# Editing a nanobody against an Rrf2 family regulator

A glutamate sits on a helix near the end of our target, an Rrf2 family transcriptional regulator, offering a negative charge among largely uncharged neighbours. It marks one end of the site our nanobody covers.

Target sequence: MKKISSRFSMAVHILSLIALSPSSSTSDVIAGSVQTNPVIIRRIIGQLKKAGLVGVRAGVGGTYLLKELDEITLLDLYKAVEVVEDDELFNFHDHPNPKCPVGANIESVFRTKMLQAQSAMEQELAQVTLDQLVSELTEKMAHK

Starting nanobody: EVQLVESGGGLVQAGGSLRLSCVASGISIINRMYAWYRQPPGNERDWVATIGPSSTLYADSVKGRFTVSRDNAKNTLYLQMNSLEPEDTATYYCWDIRKQIWGQGTLVTVSS

Every structure and binding effect here is predicted by computer, not measured. Numbering runs sequentially along each chain, without an antibody scheme.

At the start, the binder's CDR2 meets that glutamate, target E139, while CDR1 rests on the same helix. CDR3 reaches target A19, the stretch from L65 to D70, and D131, and framework aromatics lie against target P22. Each variant is made from, and compared with, the best design so far: the template.

## S to E at 54, Q to R at 100

Q: After S to E at position 54 and Q to R at position 100, does the binder bind more or less avidly?

A: Far less avidly, the prediction says. In the template, S54 in CDR2 hydrogen-bonds to target E139, and Q100 in CDR3 bonds to the backbone of target A19 while lying against L65 and L69. The variant has no reliable pose, so we cannot blame either edit alone.

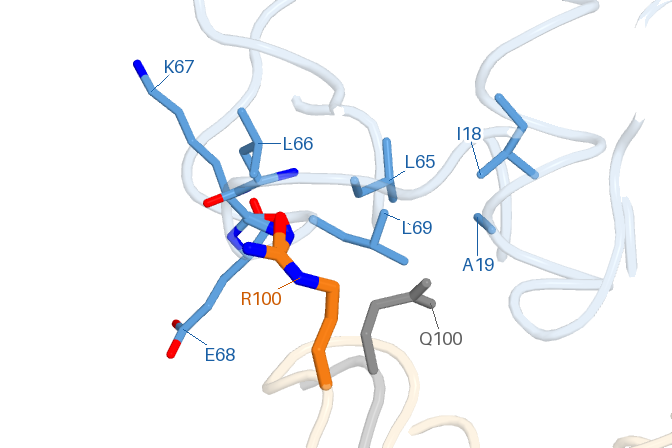
Q to R at 100 near target A19, L65 and L69, with the old side chain gray, the new one orange and target residues blue. These views use one predicted model apiece and draw its polar contacts as dashes; the description keeps to bonds found in a majority of the models.

## L to V at 57, K to R at 99

Q: Is L to V at position 57, with K to R at position 99, an upgrade?

A: No, a predicted downgrade. L57 in CDR2 covers target M141 and A142, and K99 in CDR3 forms a salt bridge with target E68. Valine shortens one side chain and arginine broadens the other; either might spoil the fit, but the pose is too uncertain to tell.

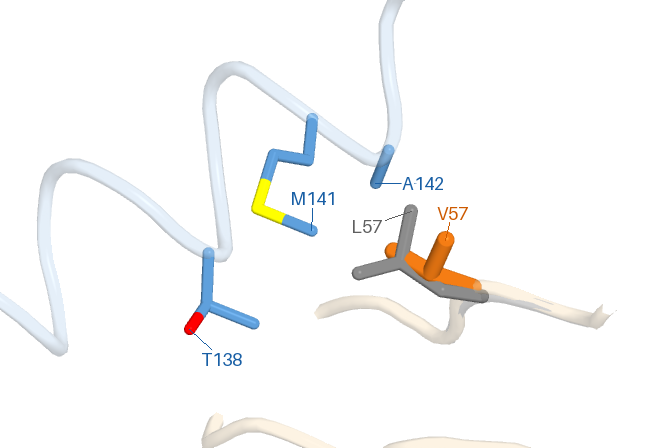
L to V at 57 beside target T138, M141 and A142.

## S to E at 54

Q: Does S to E at position 54, alone, make the binder bind less or more avidly than the template?

A: About equally, as modelled. Serine's side-chain hydrogen bond to target E139 gives way to one from the backbone of E54, which may offset placing two acids together. We keep the starting template.

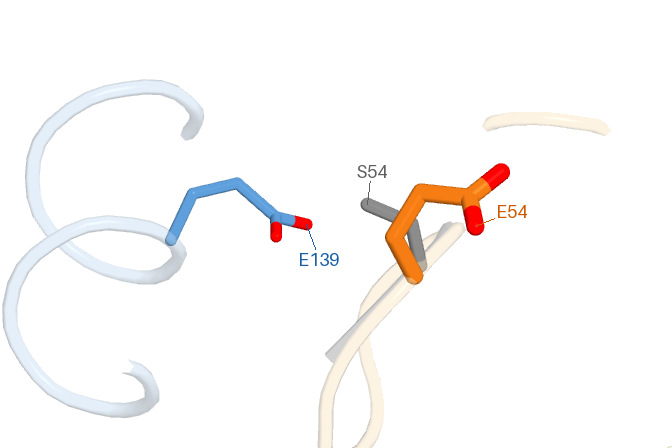
S to E at 54 beside target E139.

## I to V at 29, Q to R at 100

Q: Tell me whether I to V at position 29, with Q to R at position 100, affects binding.

A: It seems to: predicted binding improves, and this becomes the template. Position 29, in CDR1, has no lasting target contact either way. R100 leaves target L69 but bonds to the backbone of I18 and S21 as well as A19, plausibly because arginine's donors suit carbonyls at a helix end.

Elsewhere, binder P53 settles against target E139 and the backbones of S54 and S55 bond to it, while binder Y37 loses its bond to target L20. The two edits share the credit.

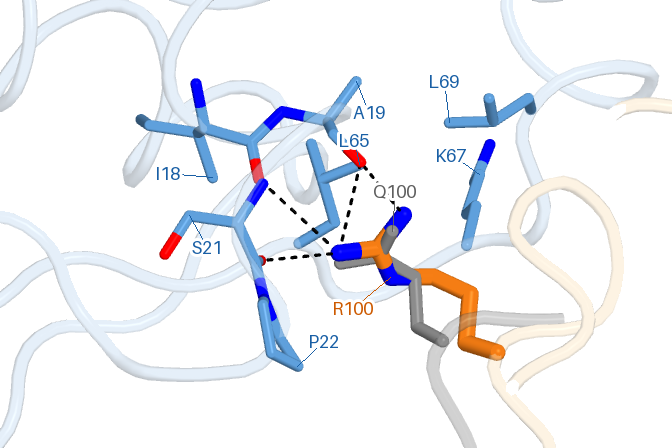
Q to R at 100 among target I18, A19, S21 and L65.

## S to Q at 54, W to T at 95

Q: Do S to Q at position 54 and W to T at position 95 render the binder less effective?

A: Yes, much less effective in the model, with no dependable pose. S54 holds target E139 by backbone and side chain, and W95 in CDR3 spreads over target L20, S21 and P22. Threonine probably cannot cover that surface, though the glutamine may also cost something.

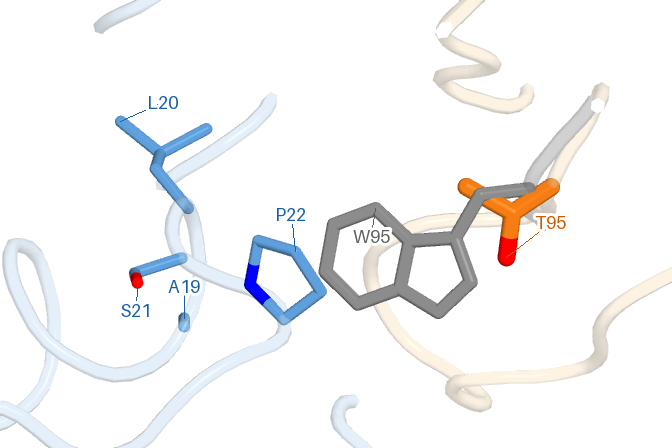
W to T at 95, laid onto the template's pose, near target L20, S21 and P22.

## S to E at 54, with V29 and R100 present

Q: After S to E at position 54 in this template, does the binder bind more or less avidly?

A: Far less avidly, by prediction, and no trustworthy pose emerges. An edit that was neutral earlier is costly here. CDR2 now engages target E139 more closely, so perhaps it cannot accommodate a like charge while losing serine's hydroxyl.

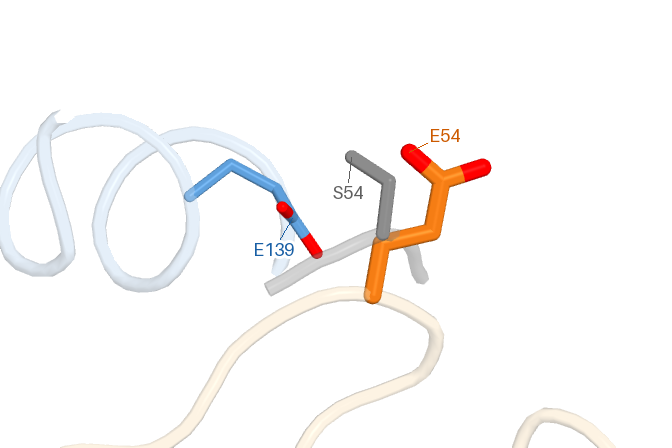
S to E at 54 next to target E139.

## L to I at 57

Q: Is L to I at position 57 an upgrade?

A: No, more of a predicted sidegrade. Isoleucine keeps leucine's contacts with target M141 and A142 and adds T138. Either hydrophobic shape seems to serve, and the template keeps leucine.

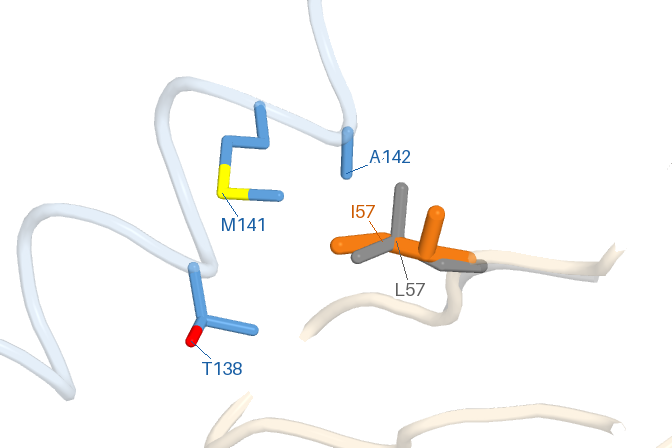
L to I at 57 against target T138, M141 and A142.

## I to T at 97

Q: Would you expect I to T at position 97 to bind less or more avidly than the template?

A: Much less avidly, as computed, without a reliable pose. I97 only grazes target A19 and L69, so its contacts hardly explain the loss. It may support the shape of CDR3 in a way that smaller, polar threonine cannot.

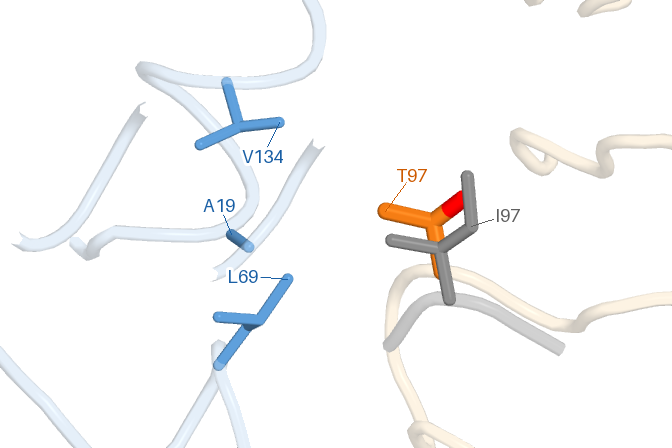
I to T at 97 near target A19, L69 and V134.

## R to I at 100

Q: Tell me whether R to I at position 100 affects binding.

A: It seems to: predicted binding weakens sharply, and the pose becomes uncertain. Isoleucine's side chain cannot donate arginine's hydrogen bonds to the backbone of target I18, A19 and S21. Glutamine is also a donor, so this position likely needs both reach and polarity.

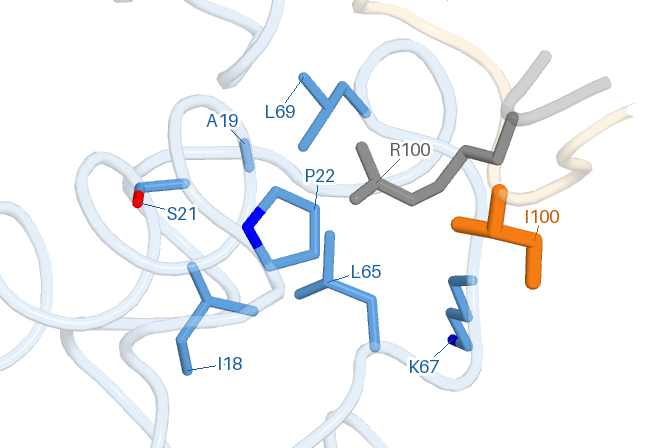
R to I at 100 near target I18, A19, S21 and L65.

## P to Y at 53, W to V at 95

Q: Do P to Y at position 53 and W to V at position 95 render the binder less effective?

A: Yes, far less effective by prediction, with no credible pose. Tyrosine adds bulk where P53 meets target E139, and valine removes the ring covering target L20 to P22. Both replacements of W95 fare badly, but each comes with another edit.

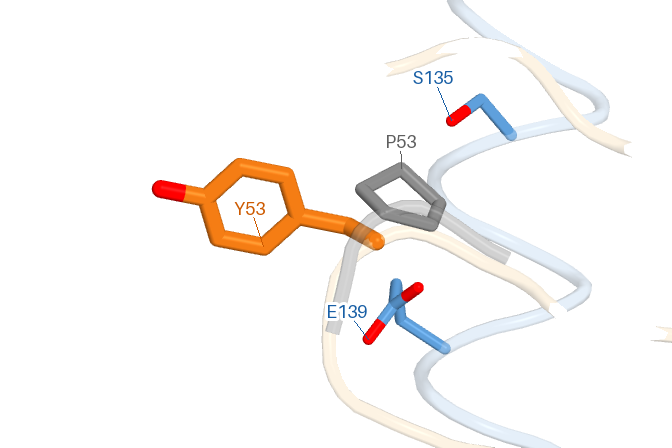
P to Y at 53, laid onto the template's pose, near target S135 and E139.

## M to R at 33

Q: After M to R at position 33, does the binder bind more or less avidly?

A: Much less avidly, the model suggests, and it finds no settled pose. M33 in CDR1 rests on target V134 and S135. Arginine presumably forces a charge into a spot better suited to flexible, nonpolar methionine.

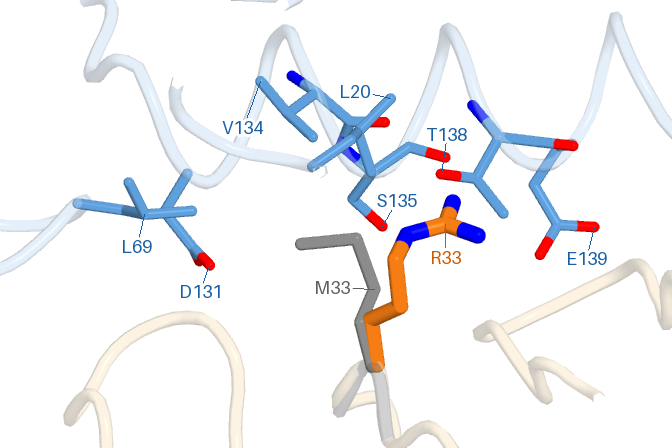
M to R at 33, laid onto the template's pose, near target V134, S135 and T138.

## S to R at 54, R to Q at 98

Q: Is S to R at position 54, with R to Q at position 98, an upgrade?

A: No, a computed downgrade. Despite its opposite charge, R54 merely leans on target E139; serine's hydrogen bonds go, as do the contacts from binder P53 and S55. In CDR3, Q98 trades arginine's salt bridge with target D131 for a hydrogen bond and loses the backbone pairing with target L69. Either set of losses could be responsible.

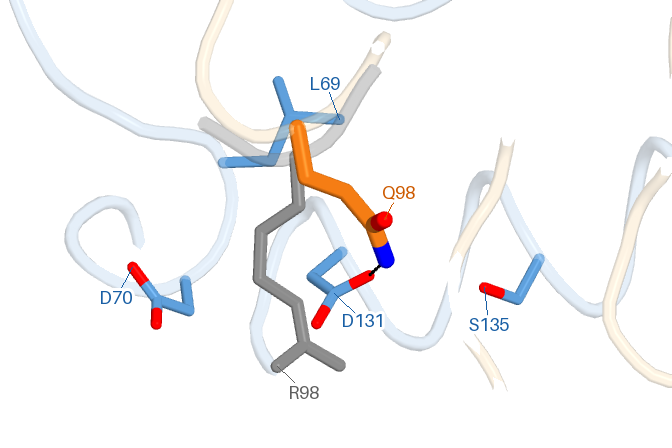
R to Q at 98 near target L69, D70 and D131.

## S to T at 54, S to I at 55

Q: With S to T at position 54 and S to I at position 55, is binding less or more avid than the template's?

A: Far less avid, as predicted, and the pose is unresolved. Both serines bond to target E139 through backbone and side chain. Branched replacements may crowd the turn, and isoleucine lacks a hydroxyl, but we cannot separate their effects.

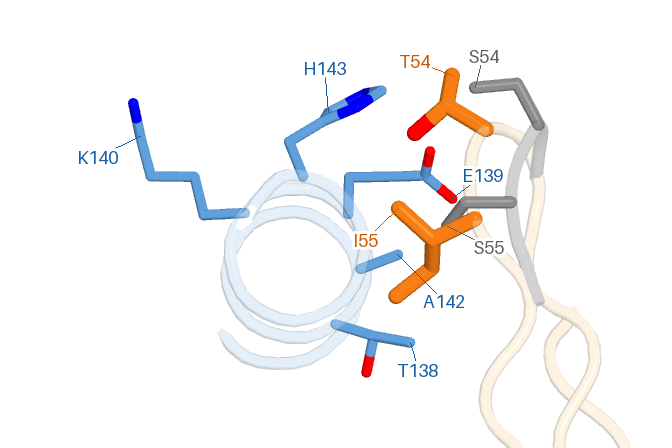
S to T at 54 and S to I at 55, laid onto the template's pose, near target T138, E139 and A142.

## P to A at 53, S to E at 54

Q: Tell me whether P to A at position 53, with S to E at position 54, affects binding.

A: It seems to: modelled binding improves, giving a new template. Proline only rests against target E139, whereas alanine has a backbone NH and bonds to it. E54 keeps its backbone bond and loses serine's side-chain bond.

Since E54 alone fares so poorly in the same template, alanine makes the difference, probably by adding a donor and loosening the turn. We do not learn whether glutamate itself helps.

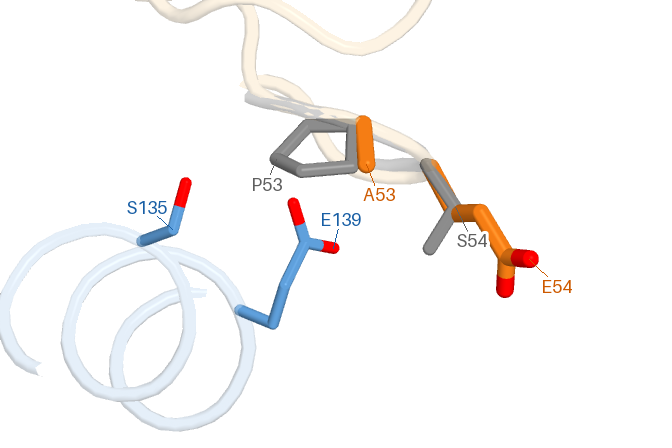
P to A at 53 and S to E at 54 near target S135 and E139.

## R to S at 98

Q: Does R to S at position 98 render the binder less effective?

A: No, more effective in the prediction, and it becomes the template. Serine gives up the salt bridge with target D131 and contact with D70, but hydrogen-bonds to D131 and nestles against target L69. Unlike Q98 earlier, it preserves the backbone pairing with L69. A short polar group may fit this spot with less strain.

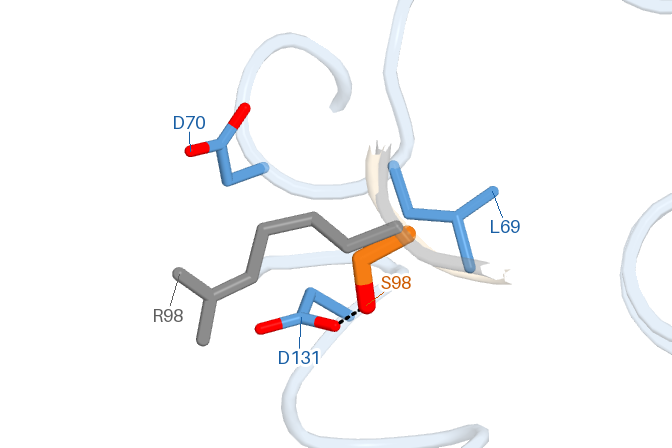
R to S at 98 near target L69, D70 and D131.

## I to F at 97

Q: After I to F at position 97, does the binder bind more or less avidly?

A: Less avidly, by prediction, so the template stays. Phenylalanine presses on target L20, which isoleucine only brushes, and binder M33 gains target T138. However, W95 loses target L20 and S21, and S55 lies less closely against E139. The larger ring appears to displace useful contacts.

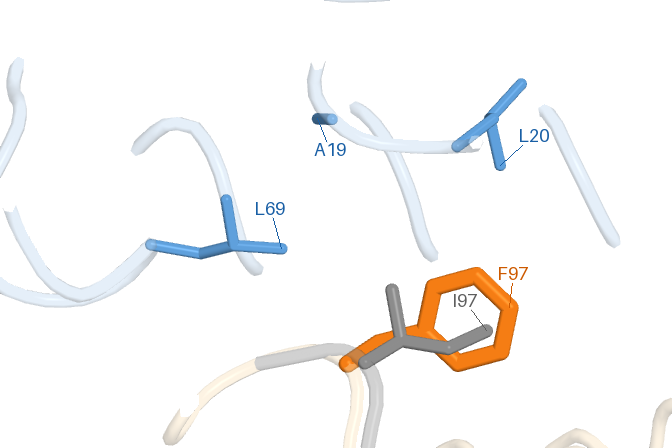
I to F at 97 near target A19, L20 and L69.

## What this target wants

The best design carries V29, A53, E54, S98 and R100. It is predicted to bind far better than the start, with a confidently modelled interface.

Final nanobody: EVQLVESGGGLVQAGGSLRLSCVASGISVINRMYAWYRQPPGNERDWVATIGAESTLYADSVKGRFTVSRDNAKNTLYLQMNSLEPEDTATYYCWDISKRIWGQGTLVTVSS

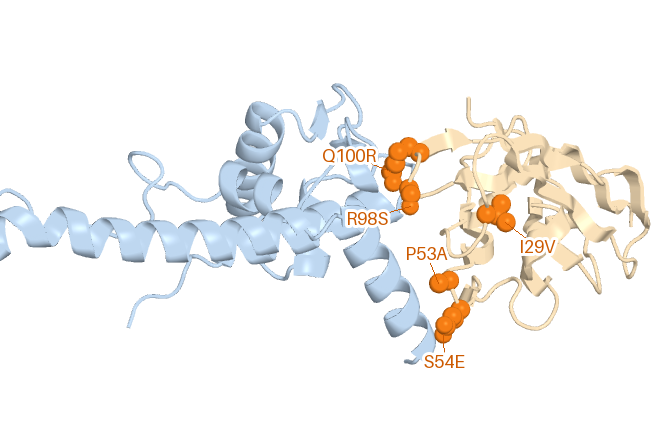
The final complex, with the target pale blue, the binder pale orange and the changed side chains as orange spheres.

The predictions favor a CDR2 turn that offers backbone donors from positions 53 to 55 to target E139, with alanine at 53 and serine at 55. Along that helix, they favor methionine at 33 over target V134 and S135, and leucine or isoleucine at 57 over M141 and A142.

In CDR3, they favor a long donor, arginine, at 100 for the backbone of target I18 and A19, and a small polar residue at 98 that pairs with L69 and bonds to D131. The best design also retains K99 beside target E68 and D70, isoleucine at 97, and aromatic Y37, W95 and W102 around target P22.

They disfavor arginine at 33, isoleucine at 100, threonine or phenylalanine at 97, and glutamate at 54 when P53 and R100 are both present. Shrinking W95 and adding bulk to the CDR2 turn also look risky, though that evidence comes from paired edits.